# Mutating a nanobody against a DUF1476 domain-containing protein

The target is a DUF1476 domain-containing protein from Alphaproteobacteria: MTTFDKREEGFERKFALDEEQKFKAEARRSKLLGLWVADKLGLSGDAAAAYAKEVVVADLEEAGDADVVRKVTKDLADKGITLPETELRAKMTELYAQAVQEVKAGI

The starting nanobody, numbered sequentially along its chain, is: QVQLQESGGGLVQAGGSLRLSCAASGSLSDIVAMDWDRQAPGKQRELVATILINGKTNYADSVKGRFTISRDNAKNTVYLQMNSLKPEDTAVYYCNALSMTEDGDLGFYWGQGTQVTVSS

A model of the two together, with the target as the first chain:
């Protein structure tokens, strides 16, 4: 409902997040995912950061996370790495929880 | 350190046009997304349009075909061309930006808003 809100809502614990914090957590989750995937792709330093930016951009392209899932799955497959969607989505849930904690801590 | 400044709002009759501008100051070379949202009196703030660093755009259904978002990267400025305005487009329009530095640091920026009033 607010700016950059993708409305991708899985079941959430009762976090008292306003809409700005939700947006920040979603963007941060995609950054964290991008870094995690970059490591699997053998990227480091500036290349890992650039990849994470691509994942953040993919998350913003349309509502939901389908573009992110598609991008990450393809990029890993191009390197011969198979990551099942169920494992990817479990990781995304884990990283979202981490992102929420980081947003609340002001980092 | 980065500030967003909206301009171009005002009073216009239904069927008219306005062009909003959102100029960014400071170092926004790493902007990955800029958007416009709006808030009418008594209503929730809603996304109007988004433009991404890769040039892709998205629009709310209520404005699709009437509004166009565009970006001038040299000036770090985003525009919202609003055509065929309706009274229900009356709102404060806000510009927002998301940046991501080469080190991966995220930046979130919010403008102060510009009033658009569409009279019957």
């Amino acid at each position: 409902m607010t700016t950059f809100d993708k409305r991708e809502e899985g079941f959430e614990r009762k976090f008292a997040l306003d809409e700005e914090q939700k947006f920040k957590a979603e963007a941060r989750r995609s950054k964290l995912l991008g870094l995690w995937v970059a490591d699997k792709l053998g990227l480091s330093g500036d290349a890992a950061a650039a990849y994470a930016k691509e994942v953040v951009v993919a998350d913003l392209e349309e509502a939901g996370d389908a573009d992110v899932v598609r991008k990450v799955t393809k990029d890993l497959a191009d390197k011969g790495i198979t990551l099942p969607e169920t494992e990817l989505r479990a990781k995304m849930t884990e990283l979202y929880a981490q992102a929420v904690q980081e947003v609340k801590a002001g980092i | 350190q980065v500030q967003l400044q909206e301009s171009g709002g005002g009073l216009v009759q239904a069927g008219g046009s306005l062009r909003l501008s959102c100029a960014a100051s400071g170092s926004l070379s790493d902007i990955v997304a800029m958007d416009w949202d709006r808030q009418a009196p008594g209503k929730q703030r809603e996304l109007v349009a988004t433009i991404l660093i890769n040039g892709k755009t998205n629009y709310a259904d209520s404005v699709k075909g009437r509004f166009t978002i565009s970006r001038d990267n040299a000036k770090n400025t985003v525009y919202l061309q609003m055509n065929s305005l309706k009274p229900e487009d009356t709102a404060v329009y806000y510009c927002n930006a998301l940046s991501m530095t080469e080190d991966g640091d995220l930046g979130f920026y919010w403008g102060q808003g510009t009033q658009v009033t569409v009279s019957s």

All structures and binding effects here are computed, not measured.

## Step 1: M100L

Met100, in the binder's CDR3 loop, lies against the target's Lys31, Ala52, Lys53 and Val56, and its backbone hydrogen-bonds to Lys53. When M100L is modeled, it appears to impair binding, so the starting design remains the incumbent.

Leucine keeps only the packing with Lys53 and Val56. The binder shifts, and its Asp30 loses a salt bridge to Lys53. Methionine's longer, flexible chain may fit here more easily.

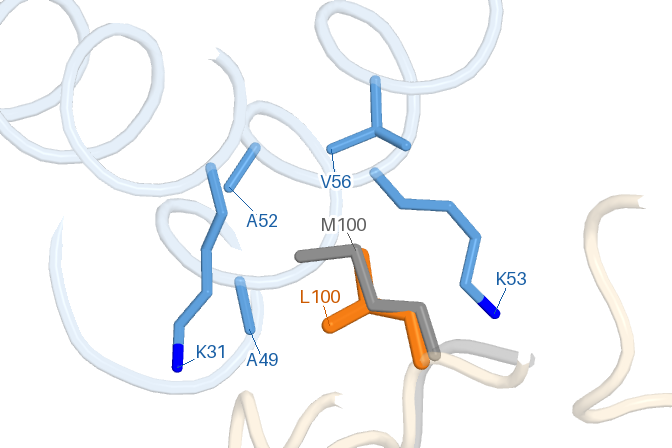
M100L near target Lys31, Ala52, Lys53 and Val56, with the old side chain gray, the new one orange and target residues blue. In every panel, a dashed line is a polar contact in that particular model; the text counts only contacts that most of the models share.

## Step 2: D103K and D105L

In CDR3, Asp103 sits near a like charge, the target's Asp46, while Asp105 grazes target Lys31. The model says the pair weakens the interface.

No reliable bound arrangement emerges, so contacts cannot explain why a seemingly sensible charge reversal fails in this company.

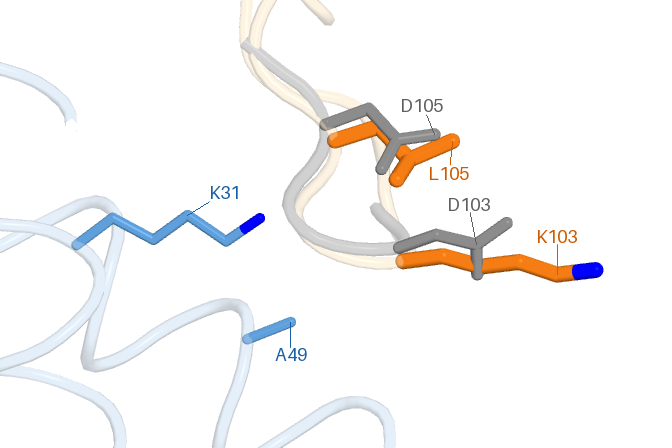
D103K and D105L near target Lys31 and Ala49.

## Step 3: A97N and L106E

CDR3's Ala97 makes no lasting target contact, whereas Leu106 rests on target Ala27, Arg28 and Lys31. The predicted effect on binding is negative.

Asn97 stays out of contact. Glu106 forms salt bridges with Arg28 and Lys31 but leaves Ala27, and binder Val32 loses target Val57. The new charge pairs may not repay the lost nonpolar packing, though A97N could also contribute.

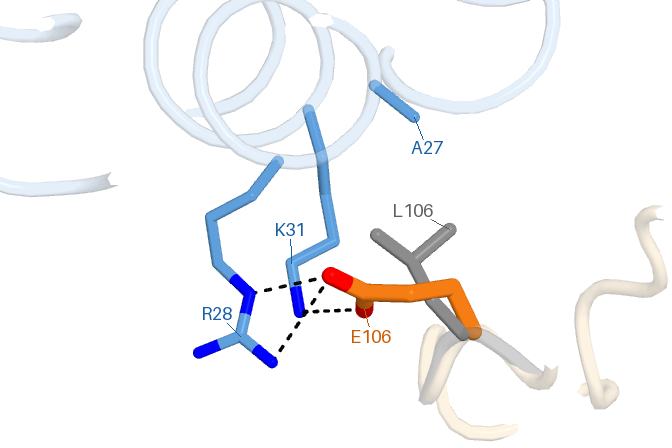
L106E beside target Ala27, Arg28 and Lys31.

## Step 4: L52F

Leu52, in CDR2, sits against the target's Leu60 and Glu61. As a result of L52F, predicted affinity decreases sharply.

The model can no longer place the binder with confidence. Both side chains are hydrophobic, so the ring's size or shape is the likely problem.

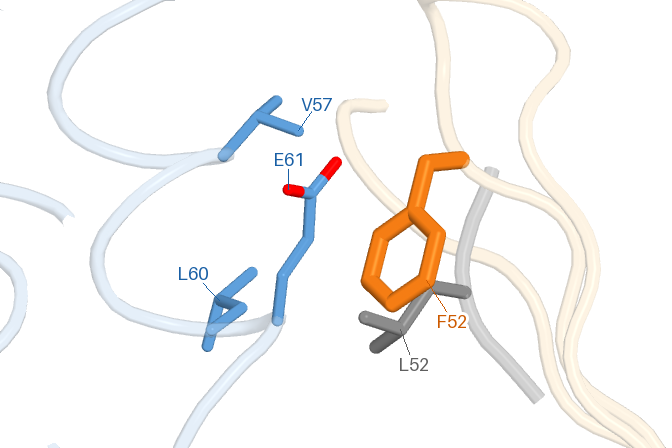
L52F beside target Val57, Leu60 and Glu61.

## Step 5: M34I and E102S

Met34 in CDR1 has no stable target contact, and Glu102 in CDR3 only brushes target Ala49. Here the pair raises predicted binding, and this design becomes the incumbent.

Ile34 remains out of contact, while Ser102 skims target Asp46 and Ala49. Binder Leu98 gains target Ala27, although Asp30 loses its salt bridge to target Lys53. Removing a negative charge near Asp46 may help, or Ile34 may adjust the loops from within.

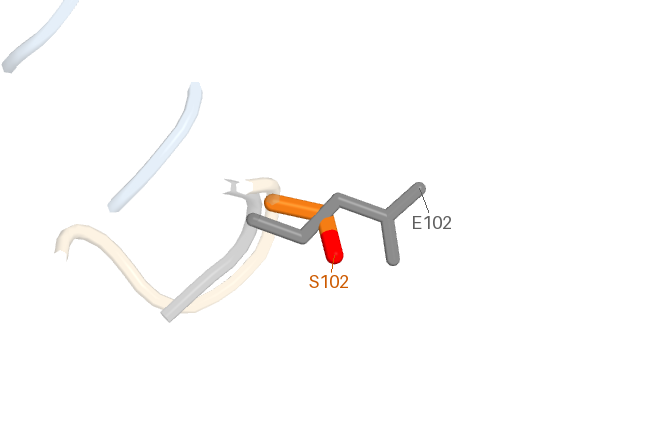
E102S, with no target residue close enough to draw.

## Step 6: L52W

Tryptophan replaces binder Leu52, which still leans on target Leu60 and Glu61. As modeled, L52W appears to impair binding severely.

As with phenylalanine, no dependable complex emerges. Together, these single mutations suggest that the position has little room for a large aromatic ring.

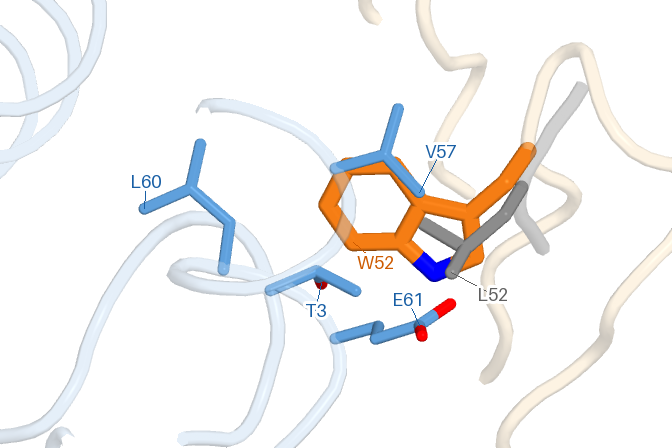
L52W near target Thr3, Val57, Leu60 and Glu61.

## Step 7: A33Q and G104A

CDR1's Ala33 only just reaches target Leu60, and CDR3's Gly104 hydrogen-bonds through its backbone to target Lys31. The model says these mutations strengthen the interface, and both join the incumbent.

Gln33 now packs against Leu60. Ala104 keeps the hydrogen bond and adds packing with target Lys31 and Ala49, while binder Leu98 trades target Ala27 for Leu60. Both larger side chains plausibly fill spare space, though neither is tested alone.

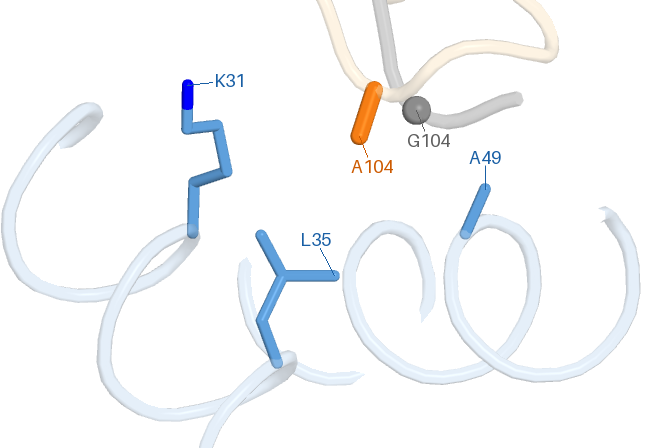
G104A beside target Lys31, Leu35 and Ala49.

## Step 8: S102R and F108G

Binder Ser102 lightly touches target Asp46 and Ala49. Further along CDR3, Phe108 covers target Phe23, Lys24 and Ala27. The computed effect on binding is strongly negative.

Arg102 merely grazes Asp46, and Gly108 holds no steady contact. The binder moves, losing Met100's hydrogen bond to target Lys53 and Leu106's packing against target Lys31. The missing ring is the likelier cause, since glycine has no side chain to cover that patch.

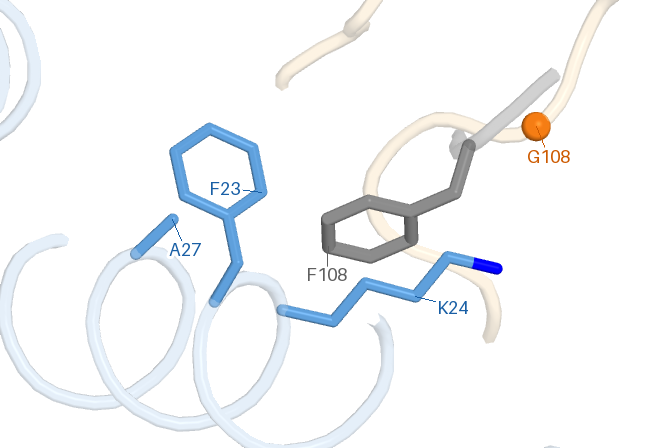
F108G beside target Phe23, Lys24 and Ala27.

## Step 9: S102V and L106F

Valine replaces binder Ser102, at the fringe of target Asp46 and Ala49, and phenylalanine replaces Leu106, which lies on target Ala27, Arg28 and Lys31. As a result, expected affinity falls steeply.

Val102 stays peripheral. Phe106 keeps leucine's partners and adds target Val56, but the binder shifts, pulling Leu98 off target Leu60 and Phe108 off Ala27. The ring may gain its contact at its neighbors' expense.

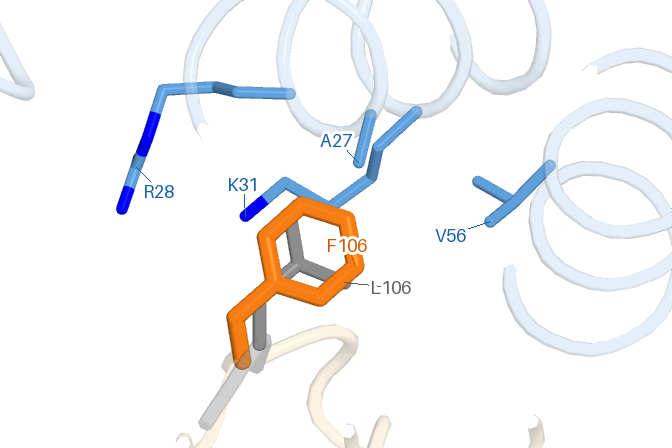
L106F among target Ala27, Arg28, Lys31 and Val56.

## Step 10: N54S and L98I

CDR2's Asn54 hydrogen-bonds to target Glu61, and CDR3's Leu98 touches target Phe23 and Leu60. Here the mutations lower predicted binding.

Both replacements preserve those interactions, but the binder settles differently. Its Val32 gains target Val57 and Leu60, its Ile53 gains Val57, and its Ala104 stops packing against target Lys31. Isoleucine's branch near the backbone might prompt the movement, but the contacts give no clear reason for the loss.

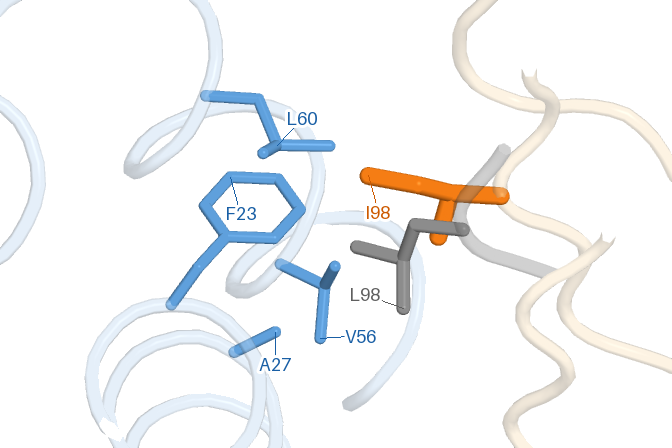
L98I among target Phe23, Ala27, Val56 and Leu60.

## Step 11: N54P and D103V

Binder Asn54 hydrogen-bonds to target Glu61, while binder Asp103 lies near the similarly charged target Asp46. The modeled pair appears to leave binding about the same, and the incumbent stays.

Pro54 loses contact, Val103 brushes target Ala49, and binder Leu52 and Ile53 gain target Val57. Reduced repulsion and new packing may offset the missing hydrogen bond.

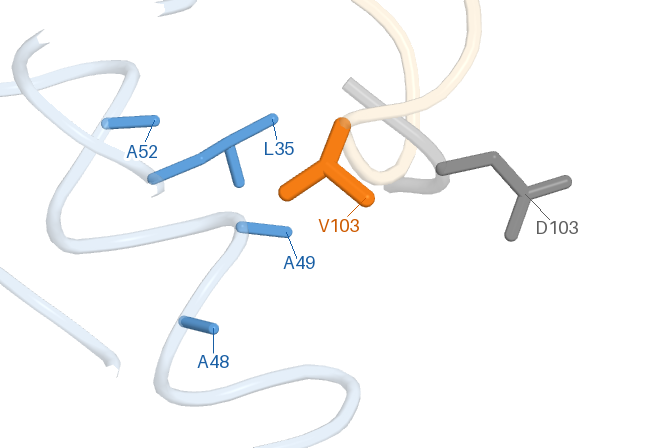
D103V near target Leu35, Ala48, Ala49 and Ala52.

## Step 12: M100K and F108W

Binder Met100 spans target Lys31, Ala52, Lys53 and Val56, and binder Phe108 rests on target Phe23, Lys24 and Ala27. The model says the pair greatly weakens the interface.

There is no trustworthy complex to inspect. Lys100 would bring positive charge near the target's lysines, and tryptophan may be too bulky, so either could be responsible.

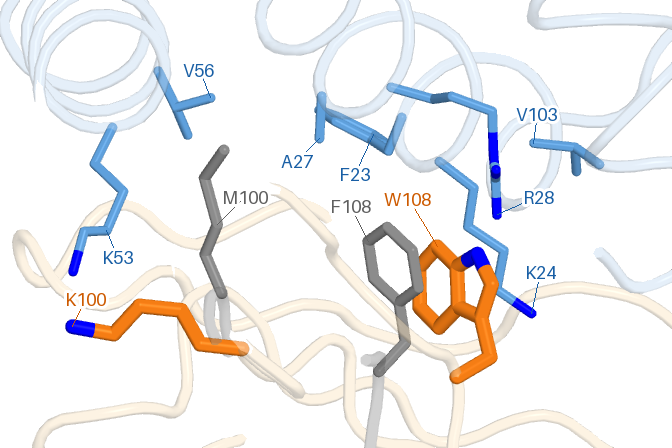
M100K and F108W near target Phe23, Lys24, Ala27, Lys53 and Val56.

## Step 13: S29V and L98I

Ser29 in CDR1 grazes target Lys53, and binder Leu98 meets target Phe23 and Leu60. The predicted effect on binding is strongly negative.

Val29 has no lasting contact, Ile98 keeps leucine's partners, and binder Val32 gains target Val57. These changes do not explain so large a drop. Both designs with L98I fare worse, which casts suspicion on it without isolating it.

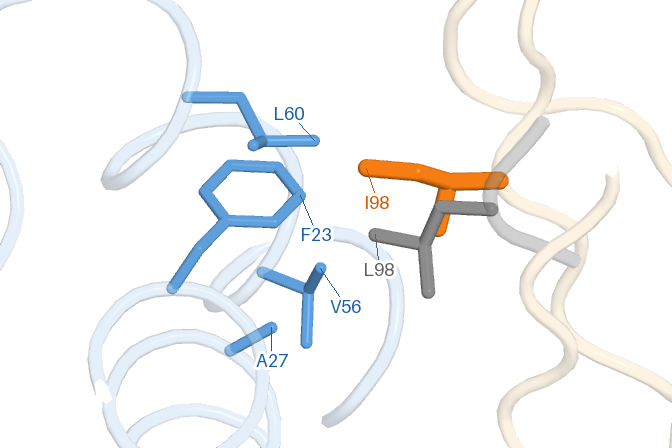
L98I near target Phe23, Ala27, Val56 and Leu60.

## Step 14: N58T and M100F

CDR2's Asn58 hydrogen-bonds to the backbone of target Glu61, while binder Met100 nestles among target Lys31, Ala52, Lys53 and Val56. With these mutations, computed affinity decreases sharply.

Thr58 loses contact, and Phe100 gives up Ala52 and the backbone hydrogen bond to Lys53. The shifted binder gains packing through Val32 and Ile53, but Ala104 no longer packs against target Lys31, nor Phe108 against target Ala27. A rigid ring may unseat CDR3, compounding the lost CDR2 bond.

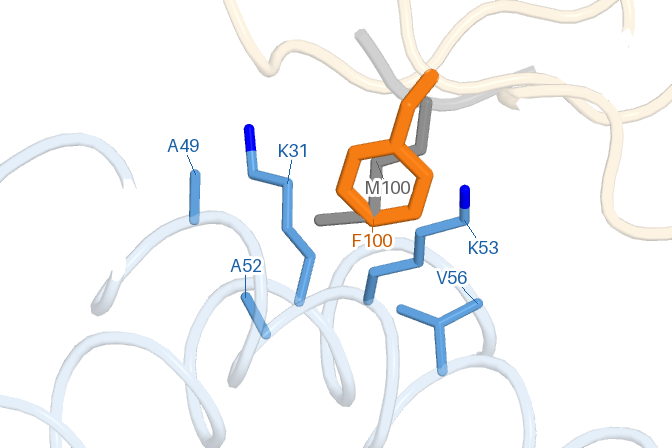
M100F among target Lys31, Ala52, Lys53 and Val56.

## Step 15: L52H and A104L

Binder Leu52 contacts target Leu60 and Glu61, and binder Ala104 fits against target Lys31 and Ala49. Here the pair lowers predicted binding substantially.

The old contacts at both positions survive, and Leu104 also touches target Leu35. Yet the binder moves, and its Phe108 loses target Ala27. Either the polar ring at 52 or the extra bulk at 104 could disturb the fit.

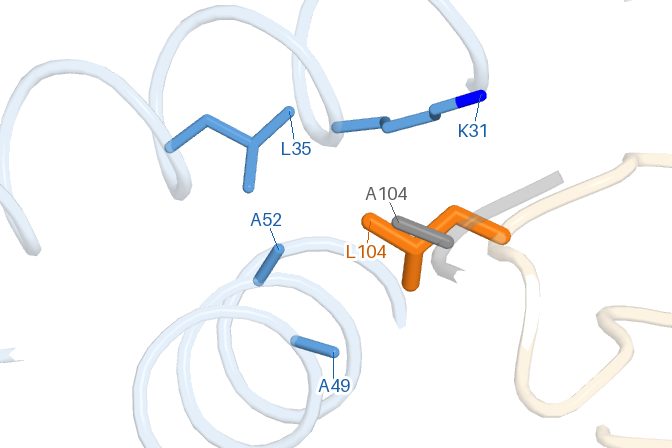
A104L beside target Lys31, Leu35, Ala49 and Ala52.

## Step 16: L52I and A104Y

The same binder positions change again: Leu52 on target Leu60 and Glu61, and Ala104 on target Lys31 and Ala49. In the model, this combination appears to impair binding.

Ile52 retains leucine's contacts. Tyr104 keeps the backbone bond to Lys31 but not the packing, instead lying on target Leu35, Ala48 and Ala49 and hydrogen-bonding to the backbone of target Gly45. The binder shifts and gains CDR1 contacts, but accommodating tyrosine may cost more than these return.

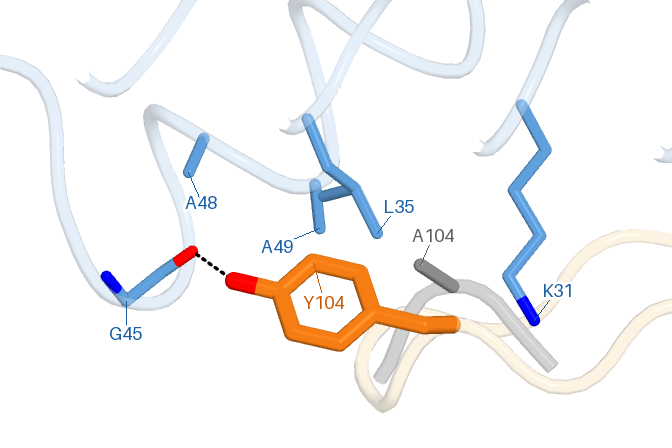
A104Y among target Lys31, Leu35, Gly45, Ala48 and Ala49.

## Step 17: T101D

Thr101, in CDR3, has no persistent contact with the target. The model says T101D strengthens the interface, so it enters the incumbent.

Asp101 only brushes target Ala49, and binder Leu98 loses target Leu60, so direct contacts do not explain the gain. Aspartate might favor a useful loop shape or complement the target's lysines from a distance.

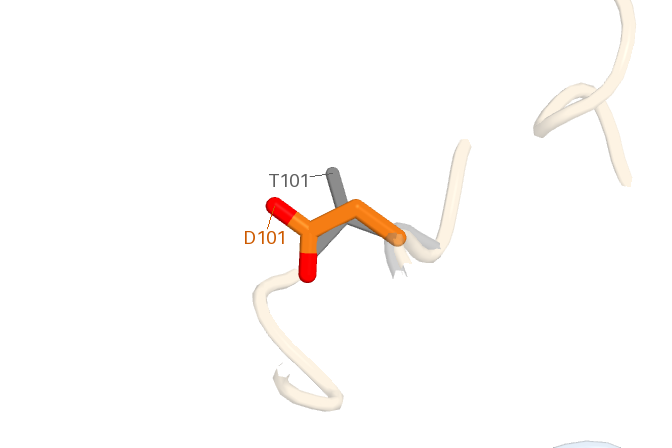
T101D, with no target residue near enough to show.

## Step 18: Q33K and M100L

Binder Gln33 rests on target Leu60, and binder Met100 on target Lys31, Ala52, Lys53 and Val56. After both mutations, predicted affinity roughly holds, and the incumbent is kept.

Lys33 retains Leu60 and adds target Phe23. Leu100 loses Val56 and the backbone bond to Lys53, and binder Ala104 loses its Lys31 packing, but binder Ser29 gains a backbone bond to Lys53. M100L alone fares worse in step 1, so Lys33 or the mutations adopted since may compensate.

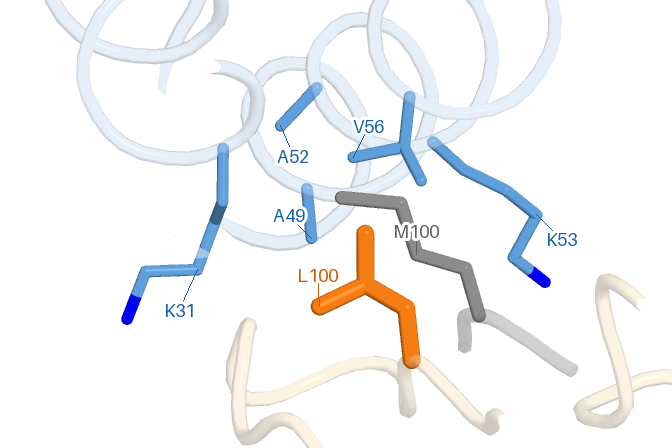
M100L beside target Lys31, Ala52, Lys53 and Val56.

## Step 19: V32A and N54Y

CDR1's Val32 leans on target Lys53, and CDR2's Asn54 hydrogen-bonds to target Glu61. The expected effect on binding is strongly negative.

Ala32 only skims target Leu60, and Tyr54 swaps the hydrogen bond for packing against target Val57. Binder Leu98 regains Leu60, but Met100 loses its bond to Lys53 and Ala104 its packing with target Lys31 and Leu35. Changes in the neighboring loops seem to loosen CDR3's grip.

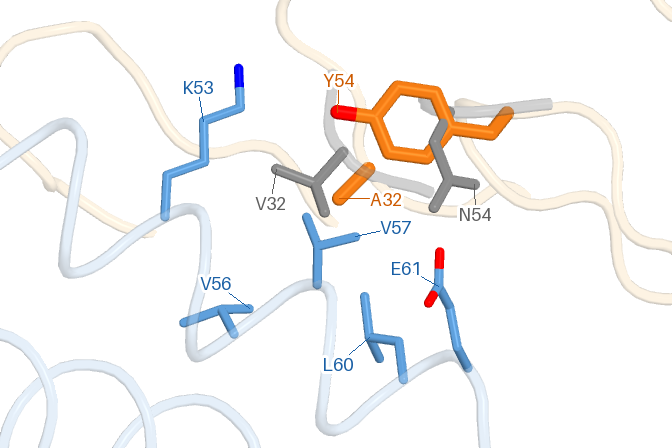
V32A and N54Y near target Lys53, Val57, Leu60 and Glu61.

## The resulting design: A33Q, M34I, T101D, E102S and G104A

The best design comes from step 17 and is predicted to bind far better than the start, with a confidently modeled interface.

Its sequence is: QVQLQESGGGLVQAGGSLRLSCAASGSLSDIVQIDWDRQAPGKQRELVATILINGKTNYADSVKGRFTISRDNAKNTVYLQMNSLKPEDTAVYYCNALSMDSDADLGFYWGQGTQVTVSS

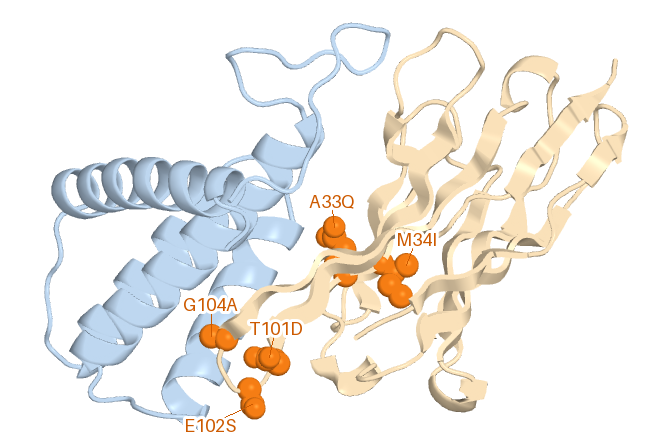
The final complex, with the target pale blue, the binder pale orange and side chains that differ from the start as orange spheres.

## What this target wants from a binder

The predictions favor a CDR3 that lays hydrophobic side chains across the target's helices. Flexible Met100 suits target Lys31, Ala52, Lys53 and Val56. Leu106 suits target Ala27, Arg28 and Lys31, and aromatic Phe108 covers target Phe23, Lys24 and Ala27. Lysine and arginine have long nonpolar stems, so they need not be answered with an acid.

Around that core, the favored binder has a small alanine at 104, with its backbone bonded to target Lys31, plus aspartate at 101 and serine at 102. Serine and alanine each arrive with a partner mutation, so their separate value is uncertain.

Outside CDR3, the predictions favor Val32 against target Lys53, and Gln33 and aliphatic Leu52 against target Leu60. The binder's polar Asn54 and Lys56 engage target Glu61, while framework Arg45 and Trp110 hold target Glu20.

The clearest thing to avoid is a large aromatic at binder position 52. Paired mutations also argue against glycine at 108, lysine or a ring at 100, isoleucine at 98, and extra bulk at 104 or 106. Every design that shifts the binder's seating is predicted to bind worse, even when it adds contacts.